# An antibody Fv on the helical surface of GrpE

The surface this antibody covers is mostly helical, formed by two stretches of the target that lie far apart in sequence. Alanines, leucines and an isoleucine offer nonpolar packing, with glutamates, arginines and a histidine alongside. The target is the nucleotide exchange factor GrpE from a Chloroflexota bacterium, possibly just one domain of it.

Target sequence: MPDQQNDLRATEESIQRDADTLKRLEEEKTDLDPRDARVDRISEQVEEVAKGLRDKAVAERELSHEI

Starting Fv: VH: QVQLPESGPRLVKPSETLSLTCSVSGESINYVHSAWTWIRQHPGKGLEWIGNILYNGRTNYSPSLKTRLTISIDTSKNQFYLRLNSATAADTAVYYCARRYILRLPGIPLYTDIDVWGQGTTVTVSS VL: DIVMTQSPLSLPVTPGEPASISCRSSQSLLNFLGITFLDWYLQKPGQSPQLLIYLVSARFSGVPDRFSGSGSGTYFTLKISRVEAEDVGVYYCMQSLESTPTFGQGTKVEIK

All structures and outcomes here are computed predictions, untested by experiment. Numbering is sequential along each chain and follows no antibody scheme. Binder residues carry HC (heavy chain) or LC (light chain), and residues without a prefix are the target's.

In the starting design, HC CDR3 reaches from I15 to H65, with HC D113 and HC D115 forming salt bridges to R61. LC CDR1 lies against A19, L53 and R54, and LC CDR2 hydrogen-bonds to R54. Each variant is built on the running best and compared with it, and its edits are dropped unless stated otherwise.

## The light-chain loops and their heavy-chain neighbours

HC R100->A with LC I35->L is predicted to be helpful, and both edits enter the running best. HC position 100 has no lasting target contact before or after, and the new leucine rests on L53 and R54 as the isoleucine does. Elsewhere LC A58 gains V58, while HC Y31 and HC H33 lose contacts around S64. These exchanges do not clearly explain the gain.

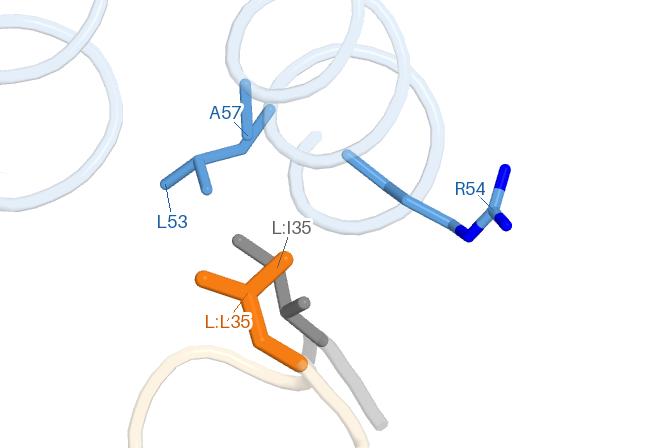
LC I35->L beside L53, R54 and A57, with the old side chain gray, the new one orange and target residues blue. Only one of the repeated predictions is pictured each time, with dashes for its possible hydrogen bonds; some don't hold up in repeat predictions, and the text doesn't count them.

HC D113->P with LC L55->I gives a large predicted loss. The variant has no reliable pose, so only the old contacts offer clues. Proline cannot replace the aspartate's salt bridge to R61, and a branched isoleucine might disturb the backbone hydrogen bond between LC L55 and R54.

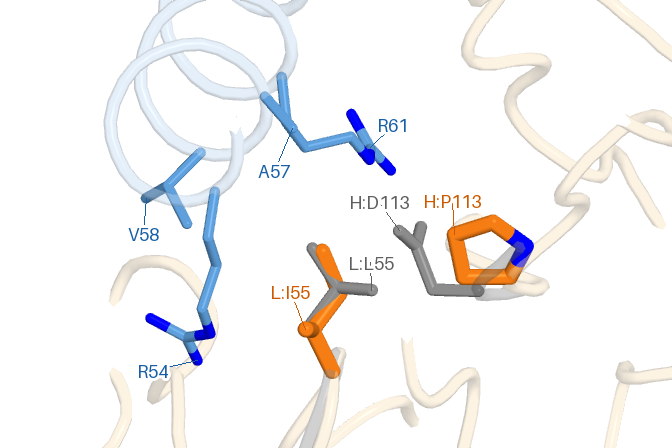
LC L55->I and HC D113->P laid onto the earlier pose, with R54, A57, V58 and R61.

LC L33->Y with LC G34->Y brings a large predicted gain, and both tyrosines are carried forward. LC Y33 keeps the leucine's contacts with A19 and L53. Where glycine has no steady partner, LC Y34 lies against E26, V46 and A50 and hydrogen-bonds to E26. A ring with a polar tip plausibly suits this mixed patch, although the two edits are not tested separately.

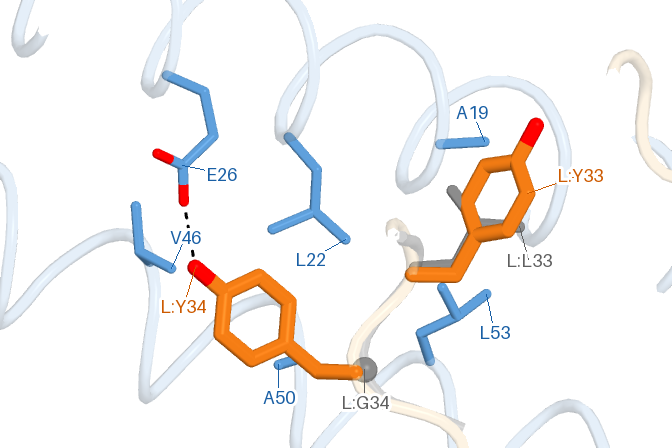
LC L33->Y and LC G34->Y among A19, L22, E26, V46, A50 and L53.

Pairing HC P106->N with LC S57->Y is predicted to be very harmful. No dependable pose emerges. The proline only grazes Q16 but may help shape its loop, and tyrosine may be too bulky to reproduce the serine's hydrogen bond to R54.

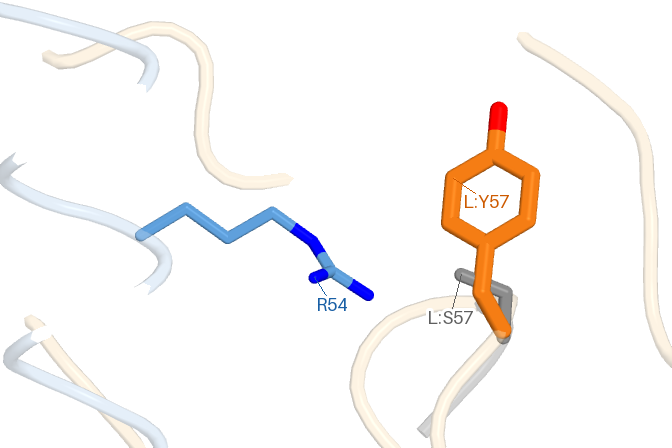
LC S57->Y laid onto the earlier pose, next to R54.

A large predicted loss follows from HC H33->P with LC Y34->A. The histidine hydrogen-bonds to E12 and, through a backbone interaction, to H65, while the tyrosine bonds to E26 and covers V46 and A50. The variant docks differently, with proline on R61 and alanine on K23 and E27. Neither new side chain can hydrogen-bond, which may release two anchors at once.

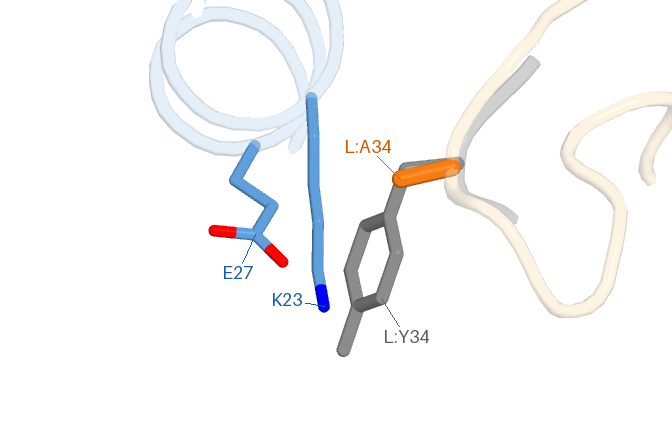
LC Y34->A near K23 and E27, with the old binder laid onto the new pose.

## The helix from R54 to H65

HC I102->L with LC F60->W is predicted to be harmless but brings no gain, so the running best stands. HC position 102 gives up only a glancing touch on E60. The tryptophan keeps the phenylalanine's contact with R61 and extends to H65. That added surface may be offset elsewhere, as HC Y31 leaves S64 and HC R99 approaches the like-charged R61.

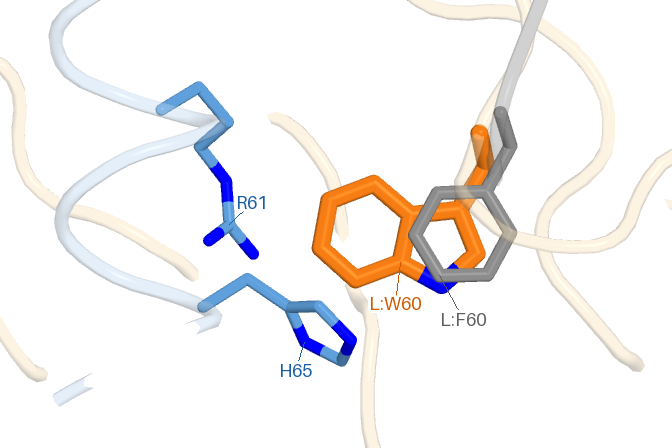
LC F60->W beside R61 and H65.

HC S34->T with HC R99->H is a predicted loss. Both original residues hydrogen-bond to H65. In the shifted pose, threonine has no steady partner and the shorter histidine merely brushes R61, which suggests that the bonds around H65 help position the heavy chain.

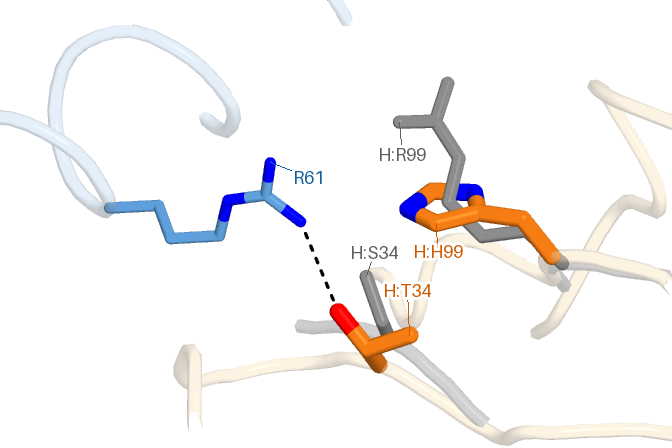
HC R99->H and HC S34->T with R61, the old binder laid onto the new pose.

For LC Y33->K with LC L55->Q, the predicted loss is large. The tyrosine covers A19 and L53 and the leucine lies on R54, but the variant sits differently, with lysine disengaged and glutamine hydrogen-bonded to R24. Polar replacements probably fit the original packing sites poorly, and new hydrogen bonds in another pose need not compensate.

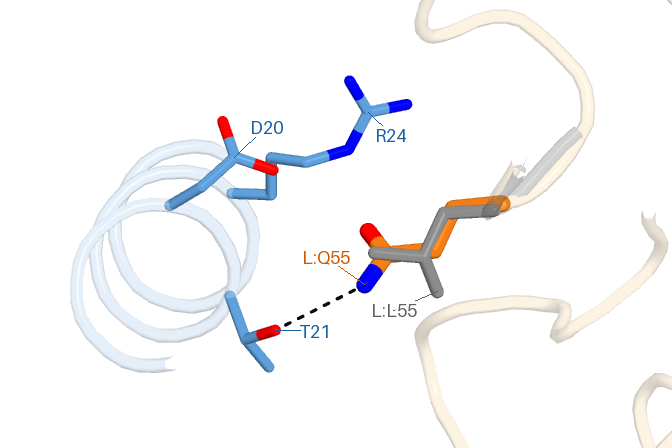
LC L55->Q near D20, T21 and R24, with the old binder laid onto the new pose.

HC Y101->M with LC L35->V is predicted to be strongly harmful. The tyrosine hydrogen-bonds to E60 and lies across E60, R61 and H65. Methionine, lacking the hydroxyl, settles on R54 and R61 as the pose shifts. Valine loses the leucine's contact with R54 and only skims L22 and L53, so both chains appear less well seated.

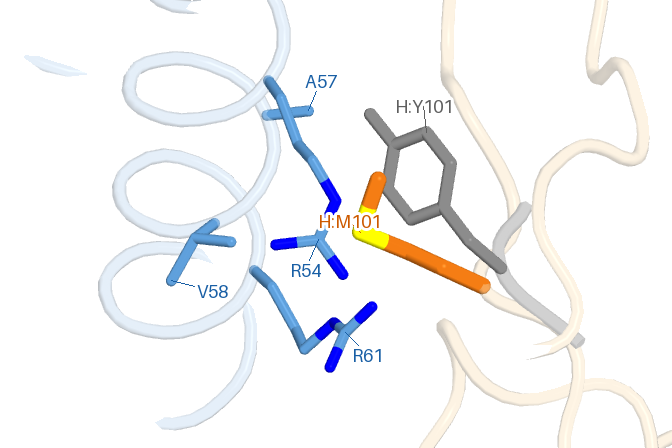
HC Y101->M with R54, A57, V58 and R61, the old binder laid onto the new pose.

## The CDR1 loops across both helical stretches

LC Y33->V with LC Y34->W produces a large predicted loss. The pose shifts, and valine makes none of the tyrosine's contacts with A19 and L53. Tryptophan touches L22, K23 and E26 only lightly, without the E26 hydrogen bond or the packing against V46 and A50. In this pairing, a larger ring seems no substitute for tyrosine's shape and hydroxyl.

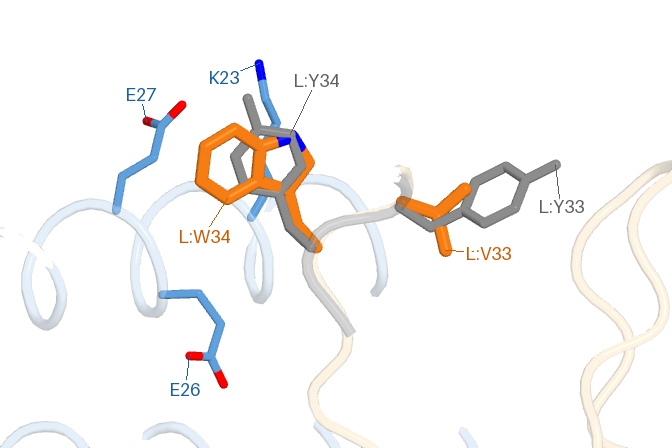
LC Y34->W and LC Y33->V near K23, E26 and E27, with the old binder laid onto the new pose.

Together, HC S34->D and HC R104->K are predicted to be very harmful. The serine's hydrogen bond to H65 gives way to an aspartate salt bridge with R61 in a different pose. HC position 104 stays marginal, trading faint contacts with E12 and Q16 for faint ones with I15 and E60. The added acid may draw the loop toward R61 at the expense of the wider fit.

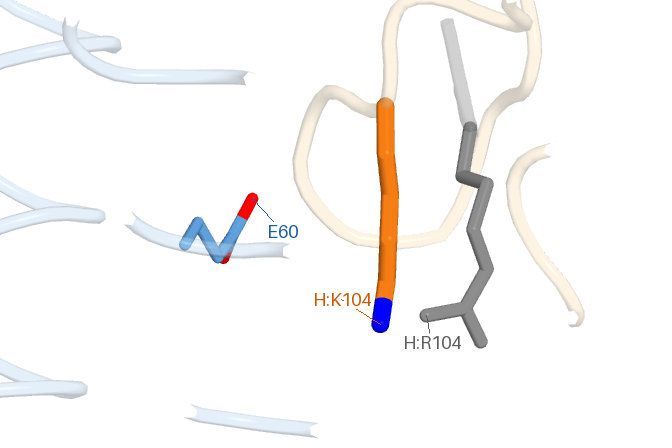
HC R104->K near E60, with the old binder laid onto the new pose.

The variant carrying LC L35->M and LC L55->I shows a large predicted loss. Both leucines press against R54, and neither replacement does. The binder adopts another pose, with methionine grazing L22 and E26 and isoleucine on A50. Since both edits preserve nonpolar character, side-chain shape probably matters here.

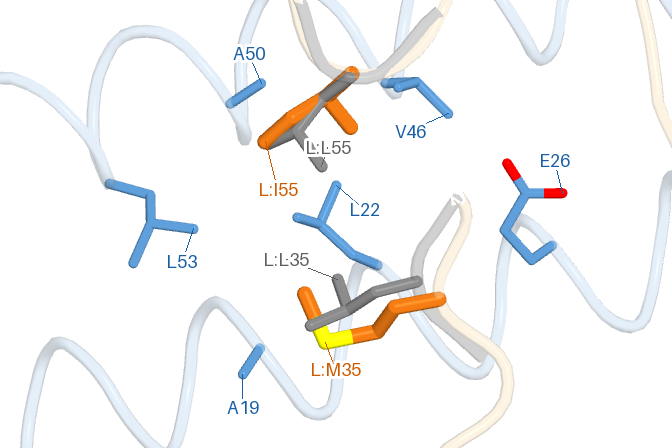
LC L55->I and LC L35->M among A19, L22, E26, V46, A50 and L53, the old binder laid onto the new pose.

LC Y33->F with LC Y54->R is predicted to be severely harmful. Phenylalanine retains A19 but exchanges L53 for L22. Arginine loses the tyrosine's contact with V58 and remains against R61, which HC R99 now also approaches. Crowding of positive charges is a plausible cause, though the HC S34 hydrogen bond to H65 also disappears.

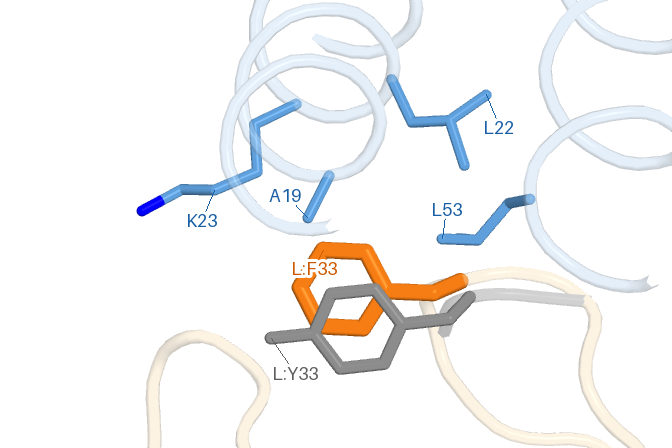
LC Y33->F beside A19, L22, K23 and L53.

With HC Y31->I and HC H33->I comes a large predicted loss. The tyrosine hydrogen-bonds to the S64 backbone, and the histidine bonds to E12 while touching E60 and S64. Both isoleucines instead meet R61 in a different pose, consistent with this polar corner favoring side chains that can hydrogen-bond.

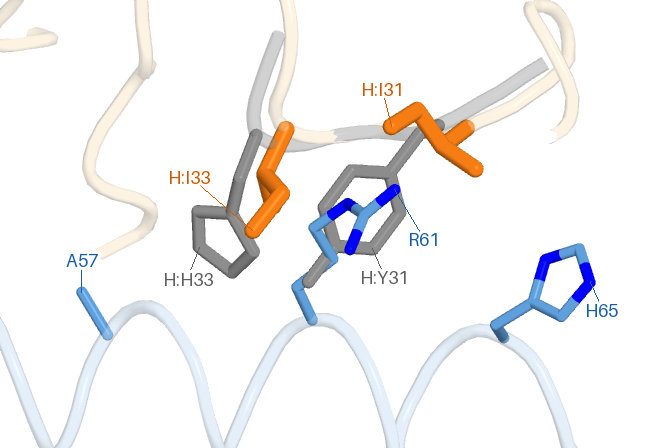
HC H33->I and HC Y31->I with A57, R61 and H65, the old binder laid onto the new pose.

## Around R61 and the margins of the site

HC P106->F with LC Y54->D is predicted to be harmful. Locally the changes look attractive: phenylalanine meets Q16 more fully than proline, and aspartate forms a salt bridge to R61, though it gives up V58. The pose shifts, however, and the hydrogen bonds from HC Y31 to S64 and from HC H33 to E12 vanish. Those losses may outweigh the extra packing along HC CDR3.

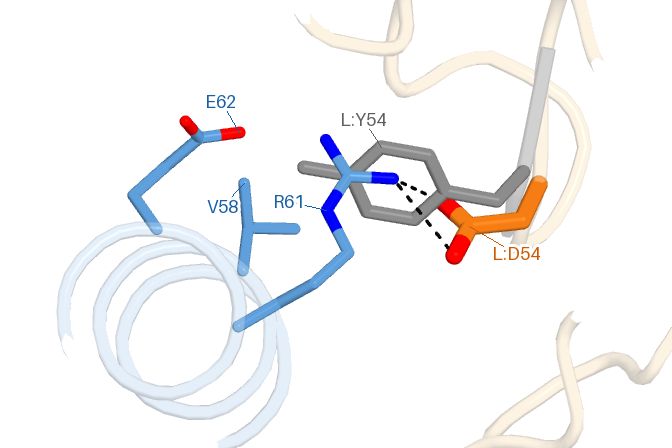
LC Y54->D beside V58, R61 and E62.

Combining HC D115->W with LC Y54->W yields a predicted loss. LC W54 covers V58 and R61 as the tyrosine does. HC W115 lies against R61 and H65, but lacks the aspartate's salt bridge to the former and hydrogen bond to the latter. Bulk seems a poor exchange for those bonds, and HC CDR1 also sheds contacts with E60 and S64.

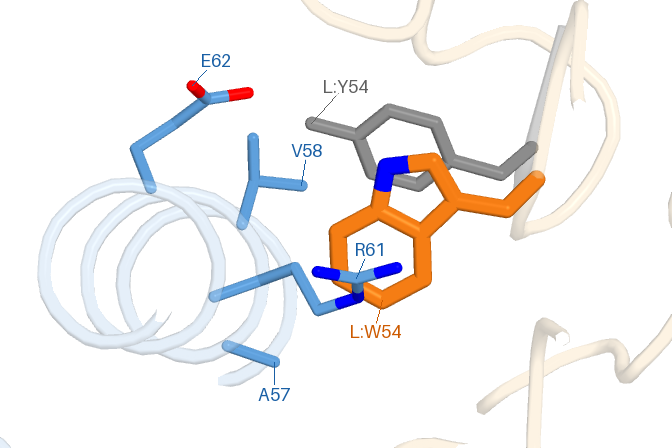
LC Y54->W beside A57, V58, R61 and E62.

HC A35->G with LC E98->K is a predicted gain, and both edits join the running best. Neither position holds a steady contact with the target before or after, so contacts do not explain the result. Effects on loop conformation or overall charge are possible.

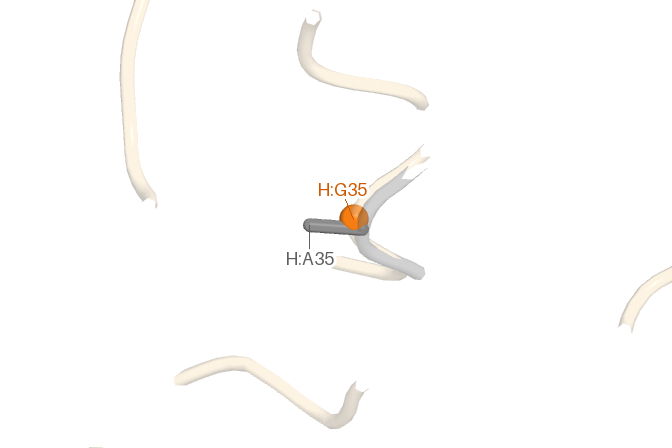
HC A35->G, with no target residue close enough to be drawn.

HC S34->T with LC Y34->K is predicted to be highly harmful. The variant cannot be placed on the target with confidence. The serine hydrogen-bonds to H65, a fit that threonine's extra methyl might disturb. Lysine could in principle pair with E26, but it lacks the ring that covers V46 and A50.

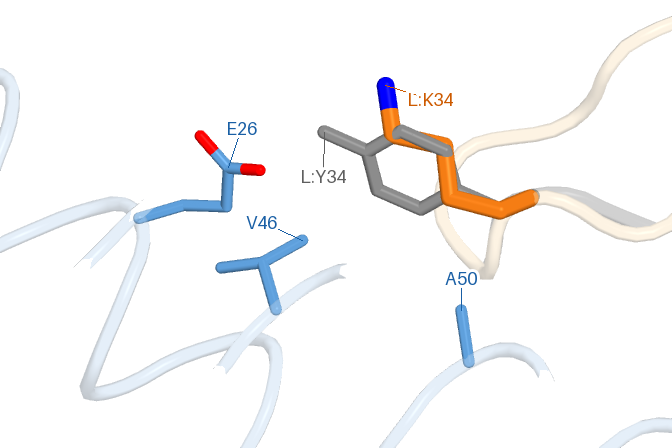
LC Y34->K laid onto the earlier pose, with E26, V46 and A50.

## The interface as a whole

The overall best design carries HC A35->G, HC R100->A, LC L33->Y, LC G34->Y, LC I35->L and LC E98->K. It represents a large predicted gain over the start, and its interface is modelled with confidence.

Final Fv: VH: QVQLPESGPRLVKPSETLSLTCSVSGESINYVHSGWTWIRQHPGKGLEWIGNILYNGRTNYSPSLKTRLTISIDTSKNQFYLRLNSATAADTAVYYCARAYILRLPGIPLYTDIDVWGQGTTVTVSS VL: DIVMTQSPLSLPVTPGEPASISCRSSQSLLNFYYLTFLDWYLQKPGQSPQLLIYLVSARFSGVPDRFSGSGSGTYFTLKISRVEAEDVGVYYCMQSLKSTPTFGQGTKVEIK

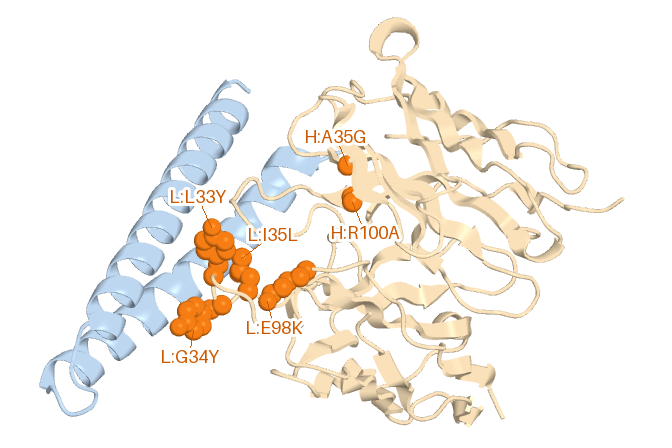
The whole final complex, with the target pale blue, the binder pale orange and side chains that differ from the start as orange spheres.

On the light-chain side, the predictions favor two tyrosines: LC Y33 over A19, L22 and L53, and LC Y34 covering V46 and A50 while hydrogen-bonding to E26. Around R54 they favor leucines at LC positions 35 and 55, with the small, polar LC S57. Aromatic residues at LC positions 54 and 60 lie against R61, and tryptophan appears tolerated at the latter.

On the heavy-chain side, they favor a polar network. The acids HC D113 and HC D115 pair with R61, while HC S34, HC R99 and HC D115 hydrogen-bond to H65. The polar rings of HC Y31, HC H33 and HC Y101 both pack and hydrogen-bond around S64, E12 and E60. HC L103 and HC L105 supply nonpolar cover for I15, A19 and A57.

Because every variant pairs two edits, these preferences for single positions remain inferences. The predictions argue against removing the acids beside R61, adding positive charge there, replacing hydrogen-bonding rings with aliphatic side chains, or assuming that similar nonpolar residues are interchangeable around R54. They favor added contact that leaves the existing pose and its polar bonds in place.